Student: What is the target, and where is its site?

Tutor: It is HypA from Azospirillum, a maturation factor that helps supply nickel to hydrogenases. The site is a largely hydrophobic helical surface with adjoining loops. All structures and outcomes here come from computation, not from experiment.

Student: The target sequence is: MHEIAVCQSLLEQAMRARVAQPFDRVVSVRLAVGRLSRVEPDALQVAFDLLSRDTFLEGAVLEIDRPPVQAVCGDCGAESAVESRIPRCPACASRRLRFEGGESYRFIEMEVA

The starting minibinder is: GPPPRIDYTLRKERDANGDLVLEARVESRSVPLPFSEAELQELLALRARLGVPDGWRLVSSTPAEVDGELRFRFVFRR

Backbone model:
């Protein structure tokens, strides 16, 4: 399950950070989840709440950004923010498009106390 | 509104072999969840991992149903 993998990565990062610089609790975590990602934000929130209970993560606010997909035209070089895969470049109607940033997630920041 | 929460308890015991046994007991099955029981088992195994010291590995993960209540038993061995 994709949501479990995201949570596992987040927990590993939080635990490493806590070893490196001790803190009492996590206040917030911010992630970017691309709009083409198979990670469902609502499911991710439920998984995070389950994993955080009775830990140093309890009560932390999980903030999930949904950045748009970047379409990059191979003919005219235009970069466009799009909601989904589109068939043609909005600037020049080329079919030579690639889509960046839509299928991944990225840890942005964590606020601690 | 806020997303649904999974009500569960987690117990930790040591067995006769010296293994750490963690049992998750899911308190409610009426809440619609975005996870299958197998996915919930994986998620609770990860949560159980947090209650176990470094250097112990998961050697068993067993679902069970007792009186309509879903339970997962995780065994960790050093």
């Amino acid at each position: 399950m994709h949501e479990i993998a995201v949570c596992q990565s987040l927990l590993e990062q939080a635990m490493r950070a806590r070893v490196a610089q001790p803190f009492d609790r996590v206040v917030s975590v911010r992630l970017a989840v691309g709009r083409l990602s198979r990670v469902e934000p609502d499911a991710l929130q439920v998984a995070f709440d389950l994993l955080s209970r009775d830990t140093f993560l309890e009560g932390a606010v999980l903030e999930i950004d949904r950045p748009p997909v970047q379409a990059v035209c191979g003919d005219c070089g235009a970069e466009s923010a799009v909601e989904s895969r589109i068939p043609r470049c909005p600037a020049c109607a080329s079919r030579r498009l690639r889509f960046e940033g839509g299928e991944s997630y990225r840890f942005i920041e964590m606020e601690v106390a | 509104g806020p997303p649904p929460r999974i009500d569960y308890t987690l117990r930790k015991e040591r067995d006769a072999n010296g293994d750490l046994v963690l049992e998750a007991r899911v308190e409610s099955r009426s809440v619609p969840l975005p996870f299958s029981e197998a996915e919930l088992q994986e998620l609770l195994a990860l949560r159980a991992r947090l209650g176990v010291p470094d250097g112990w590995r998961l050697v068993s993960s067993t679902p069970a149903e007792v009186d309509g209540e879903l339970r997962f038993r995780f065994v960790f061995r050093r």

How do they meet?

Tutor: The binder's first helix lies against the target's Met1, Ile4, Gln8, Leu11, Ala47, Leu50 and Leu51. Its loops and first strand reach the target's Ala43, Val46, Leu50 and Arg53.

Student: What does the binder replacement Pro3Leu do?

Tutor: It outperforms the starting design in silico and becomes the running best. Pro3, in the binder's opening loop, has no consistent contact, whereas leucine rests against the target's Asp42 and Gln45. Its longer side chain probably extends the interface by covering their nonpolar portions.

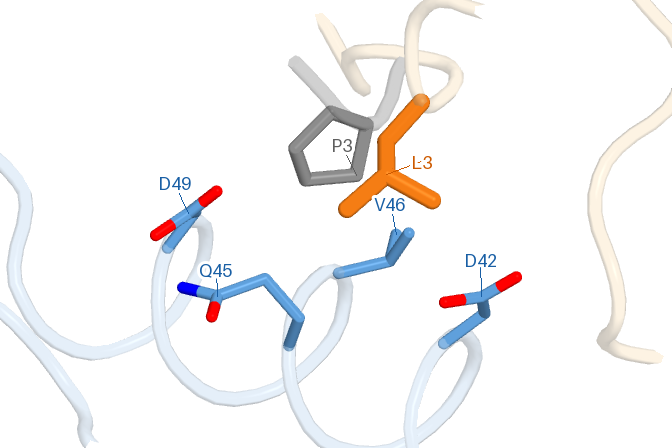
Pro3Leu near target Asp42, Gln45, Val46 and Asp49, with the old side chain gray, the new one orange and target residues blue. Only one of the repeated predictions is pictured each time, with dashes for its possible hydrogen bonds; the text counts only contacts that most of the models share.

Student: With Leu3 in place, what about Arg5Tyr/Glu42Gln/Leu46Lys?

Tutor: This variant underperforms the running best in silico by a wide margin, and has no reliable docked position. Previously, the binder's loop residue Arg5 sits near the like-charged target Arg53, while helix residues Glu42 and Leu46 touch target Ile4 and Gln8. Lysine may suit that partly hydrophobic patch poorly, but the effects cannot be separated.

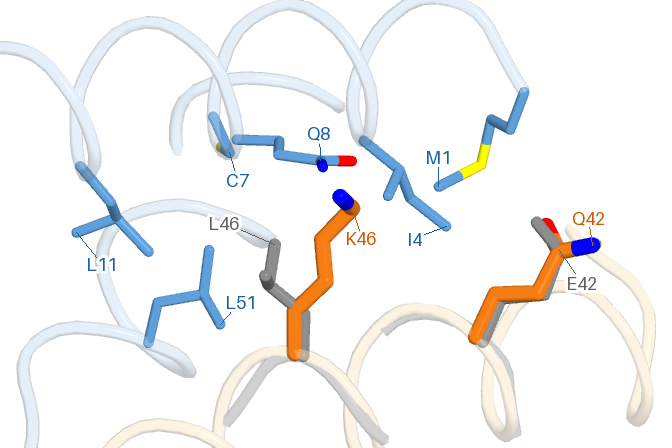
Leu46Lys and Glu42Gln, overlaid on the earlier pose, near target Met1, Ile4, Gln8, Leu11 and Leu51.

Student: And Leu3Pro/Pro34Leu/Leu46Ala?

Tutor: It roughly ties in silico, so the running best stays. The binder's Pro3 and Ala46 only graze the target, but loop residue Leu34 adds target Asp42 to proline's contact with Ala43. Binder Arg5 gains a salt bridge to target Asp49, while binder Tyr8 loses a hydrogen bond. Gains and losses may cancel.

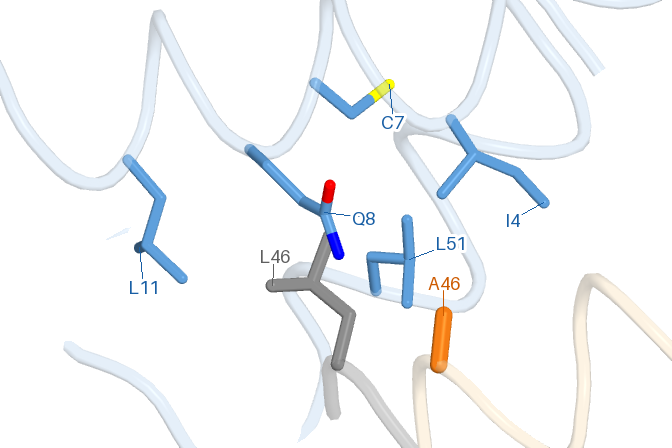
Leu46Ala near target Ile4, Cys7, Gln8, Leu11 and Leu51.

Student: How does Leu44Glu/Leu46Val/Arg47Lys fare?

Tutor: In silico it underperforms badly, with no dependable pose. In the running best's helix, Leu44 touches target Leu50 and Leu46 touches target Gln8. Binder Arg47 lies against target Leu51 and Thr55 and hydrogen-bonds to the Arg53 backbone. A charge beside the target's leucine, or losing arginine's reach, could each be costly.

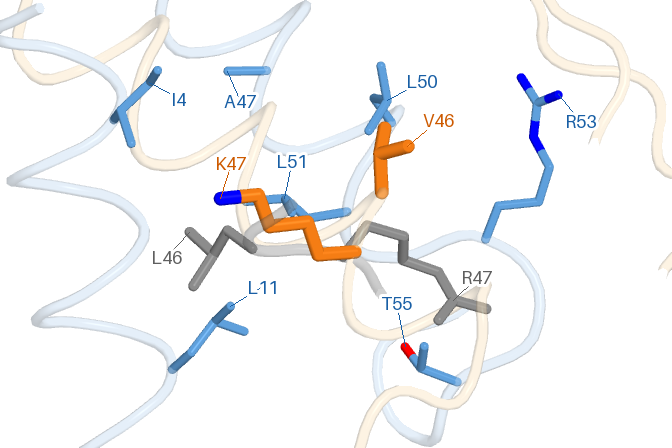
Arg47Lys and Leu46Val, overlaid on the earlier pose, near target Ile4, Leu11, Leu50, Leu51, Arg53 and Thr55.

Student: What of Glu42Ala/Leu43Gln/Leu44Val?

Tutor: The variant heavily underperforms in silico and cannot be placed with confidence. Binder Leu43 normally nestles among target Ile4, Ala47 and Leu51, with its neighbors touching target Ile4 and Leu50. Polar glutamine seems a poor fit there, though shortening both neighbors may also contribute.

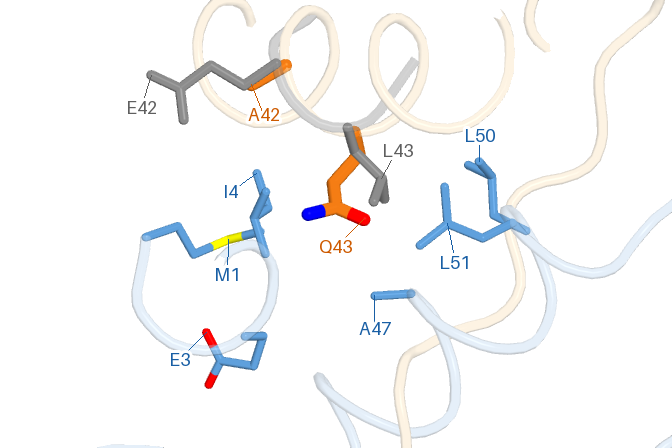
Leu43Gln and Glu42Ala, overlaid on the earlier pose, near target Met1, Ile4, Ala47, Leu50 and Leu51.

Student: What happens with Tyr8Phe?

Tutor: It underperforms in silico. The ring, on the binder's first strand, still contacts target Leu50 and Arg53, but the hydrogen bond to the Leu50 backbone goes with the hydroxyl. Binder Arg47 also leaves target Thr55. The hydroxyl presumably helps position the ring.

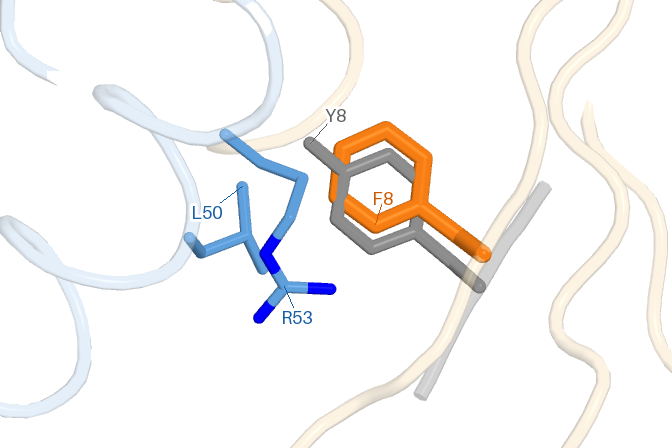
Tyr8Phe beside target Leu50 and Arg53.

Student: And Phe72Tyr?

Tutor: In silico, that underperforms the running best. Neither residue, on the binder's fourth strand, touches the target consistently, so contacts do not explain the result.

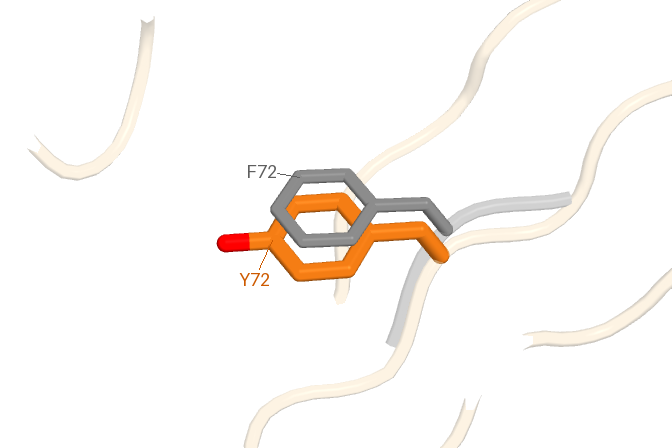
Phe72Tyr, with no target residue close enough to draw.

Student: Where does Asp7Glu/Leu43Lys/Arg47Gly land?

Tutor: It underperforms severely in silico, without a trustworthy pose. The binder's strand residue Asp7 only brushes target Arg53, so the helix replacements are likelier causes. Lysine brings charge to Leu43's hydrophobic niche, while glycine removes the side chain reaching target Leu51, Arg53 and Thr55 and may loosen the helix.

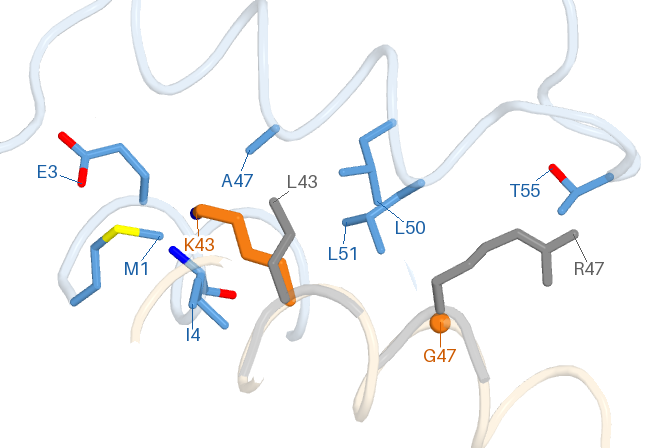
Leu43Lys and Arg47Gly, overlaid on the earlier pose, near target Met1, Ile4, Ala47, Leu50, Leu51 and Thr55.

Student: What does Glu39Asp do?

Tutor: It greatly underperforms in silico, and its placement becomes uncertain. Glu39, in the binder's helix, rests against target Met1. Aspartate keeps the charge and is one methylene shorter, but that contact alone hardly explains such a large drop.

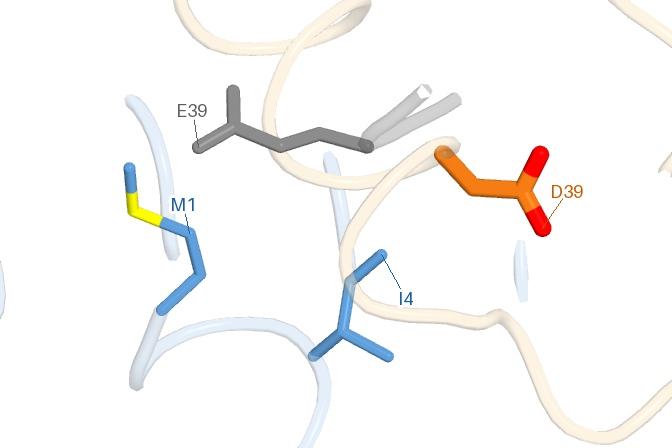
Glu39Asp near target Met1 and Ile4.

Student: How about Phe35Tyr/Leu40Val/Leu50Phe?

Tutor: The result is about level in silico, leaving the running best unchanged. The binder's loop residue Tyr35 keeps phenylalanine's contacts with target Met1, Ala43, Val46 and Ala47, and adds a hydrogen bond to the Ala43 backbone. In the helix, Phe50 adds target Thr55 and Phe56 to Leu11 and Met15. Binder Val40 loses a faint contact with target Leu50, and binder Arg47 leaves Thr55. Extra contacts need not bring a net gain.

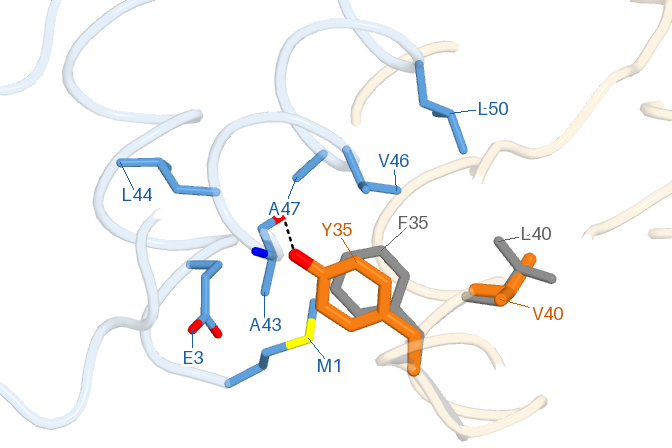
Phe35Tyr and Leu40Val near target Met1, Ala43, Val46, Ala47 and Leu50.

Student: And Ile6Met/Leu46Tyr/Arg47Tyr?

Tutor: This one underperforms by far in silico. Binder Tyr46 gains a hydrogen bond to target Gln8 and touches Ile4 and Leu51. However, the binder's loop residue Met6 and helix residue Tyr47 both lack their predecessors' hydrogen bonds to target Arg53, and binder Tyr8 loses its bond to the target Leu50 backbone. Those losses plausibly outweigh the gains.

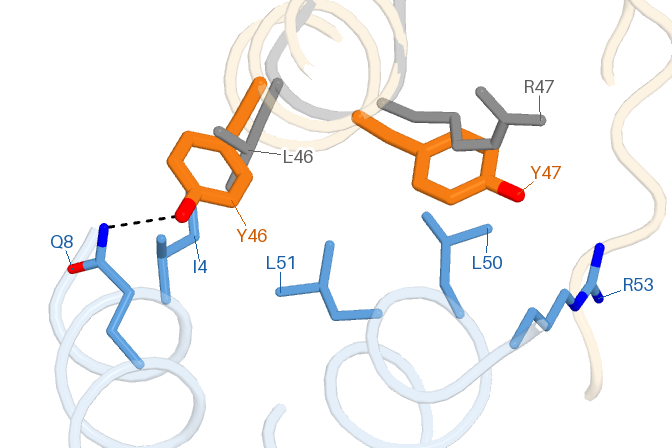
Arg47Tyr and Leu46Tyr, with the old binder overlaid on the new pose, near target Ile4, Gln8, Leu50, Leu51 and Arg53.

Student: What comes of Tyr8Ile/Glu39Ala/Glu42Lys?

Tutor: In silico it underperforms sharply, and no credible pose emerges. Isoleucine lacks the ring and hydroxyl that binder Tyr8 presents to target Leu50 and Arg53. The other replacements remove negative charges beside target Met1 and Ile4. Any of these could matter.

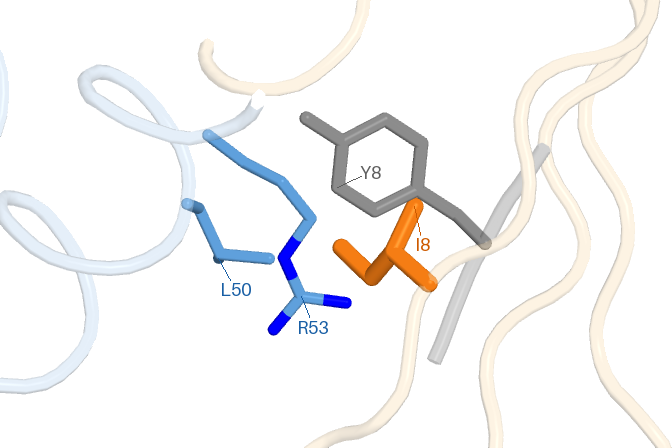
Tyr8Ile near target Leu50 and Arg53.

Student: What about Asp7Leu?

Tutor: It underperforms in silico, and by a lot. Either side chain only skims target Arg53, yet the pose shifts and binder Phe35 loses target Ala43. Aspartate might help through its charge or by shaping the strand, but its direct contact explains little.

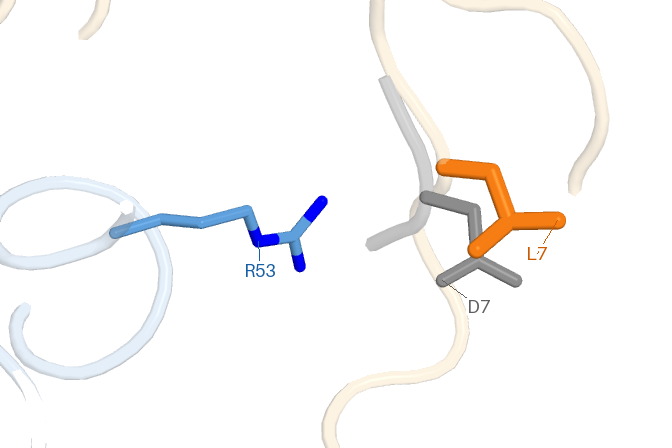
Asp7Leu near target Arg53.

Student: How does Phe35Leu compare?

Tutor: It strongly underperforms in silico, with no convincing docked arrangement. Binder Phe35 spans target Met1, Ala43, Val46 and Ala47. Leucine is also hydrophobic, but probably cannot cover that patch as a broad, flat ring does.

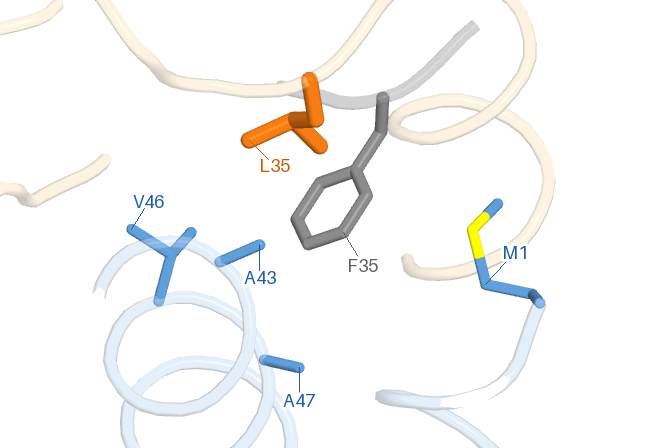
Phe35Leu near target Met1, Ala43, Val46 and Ala47.

Student: And Ile6Leu?

Tutor: The variant underperforms in silico. Binder Leu6 keeps target Leu50 but loses Val46 and the backbone hydrogen bond to Arg53. Methionine also lacks that bond in its variant, so isoleucine's branching near the backbone may hold this loop in a suitable shape.

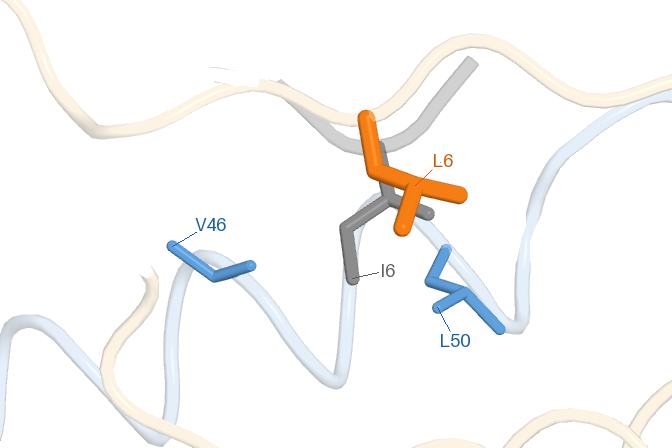
Ile6Leu beside target Val46 and Leu50.

Student: What does Phe35Val give?

Tutor: A variant that underperforms drastically in silico. Valine retains target Ala43 and Val46 but misses Met1 and Ala47. The binder's Pro4 and Pro34 gain contacts, while its Leu3, Leu44 and Leu46 lose some. Together with the leucine result, this suggests position 35 needs an aromatic ring.

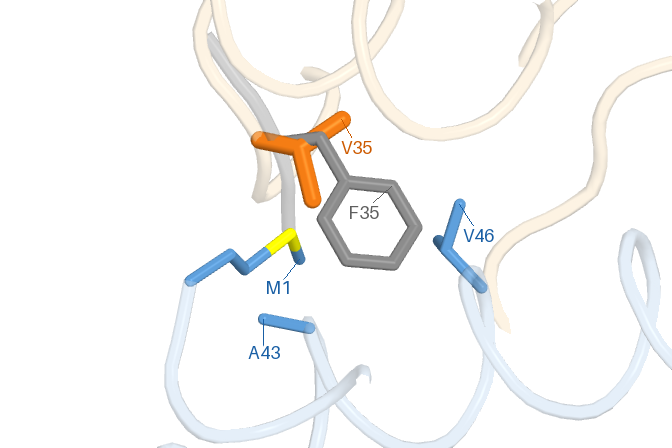
Phe35Val, with the old binder overlaid on the new pose, near target Met1, Ala43 and Val46.

Student: How does Pro34Tyr/Glu39Asp/Glu42Gln do?

Tutor: It outperforms in silico and becomes the running best. Binder Tyr34 keeps the contact with target Ala43, Gln42 keeps target Ile4, and Asp39 now touches target Ile4 as well as Met1. Binder Arg5 gains a salt bridge to target Asp49, while binder Phe35 and Leu50 lose target Ala43 and Met15, respectively. Since Glu39Asp alone does so poorly, its effect seems to depend on its companions, and no single replacement can take the credit.

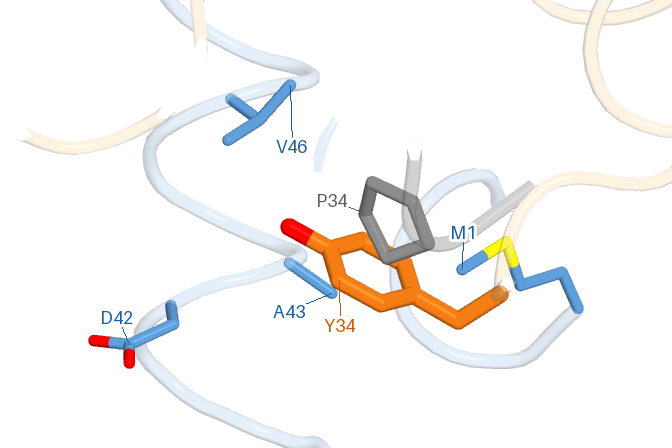
Pro34Tyr near target Met1, Asp42, Ala43 and Val46.

Student: With those carried forward, what about Tyr8Leu/Leu43Glu/Leu44Ile?

Tutor: In silico this underperforms the running best substantially, and lacks a reliable pose. The binder gives up Tyr8's hydrogen bond and reshapes Leu44, both at target Leu50. Glutamate also puts charge where Leu43 meets target Ile4, Ala47, Leu50 and Leu51, which is probably costly, although the replacements are not isolated.

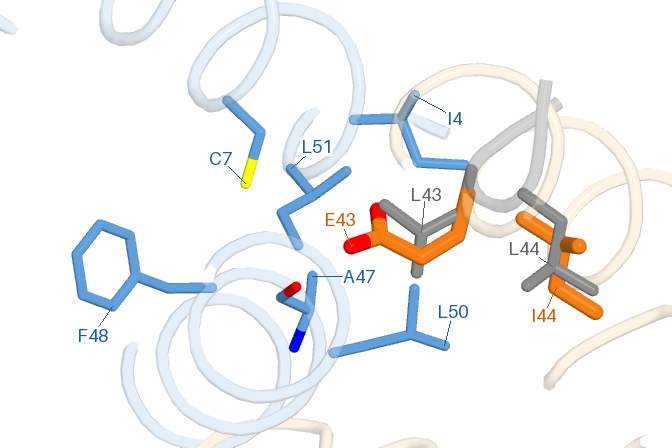
Leu43Glu and Leu44Ile, overlaid on the earlier pose, near target Ile4, Cys7, Ala47, Phe48, Leu50 and Leu51.

Student: Which design is best overall?

Tutor: The one carrying Pro3Leu/Pro34Tyr/Glu39Asp/Glu42Gln. It far outperforms the start in silico, with a confidently predicted interface.

Its sequence is: GPLPRIDYTLRKERDANGDLVLEARVESRSVPLYFSEADLQQLLALRARLGVPDGWRLVSSTPAEVDGELRFRFVFRR

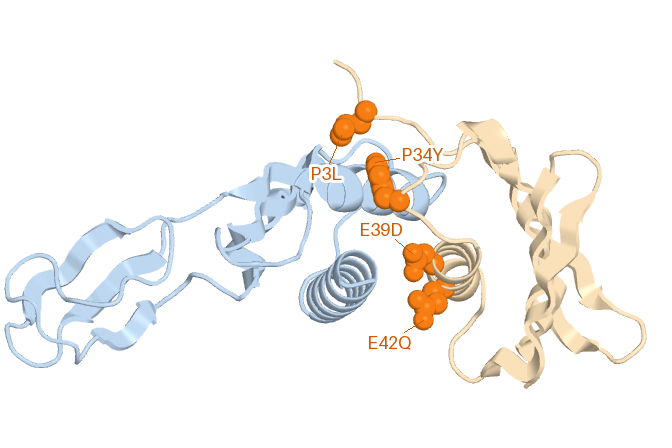
The final complex, with the target pale blue, the binder pale orange and side chains differing from the start as orange spheres.

Student: So what does this target want from a binder?

Tutor: The predictions favor hydrophobic coverage edged with backbone hydrogen bonds. On the binder, that means an aromatic ring at 35 over target Met1, Val46 and Ala47, isoleucine at 6 against target Val46 and Leu50, tyrosine at 8 bonding to the target Leu50 backbone, and leucine at 3 by target Asp42 and Gln45. Tyr34, Asp39 and Gln42 are favored as a set. The binder's Leu43 and Leu44 on the hydrophobic face, and its Arg47 reaching the target Arg53 backbone, also look worth keeping, though that evidence comes only from combined replacements.

The predictions disfavor smaller aliphatic residues at binder position 35, polar or charged ones at 43, and Glu39Asp alone. They also warn against Asp7Leu and Phe72Tyr, although those positions make little or no contact with the target.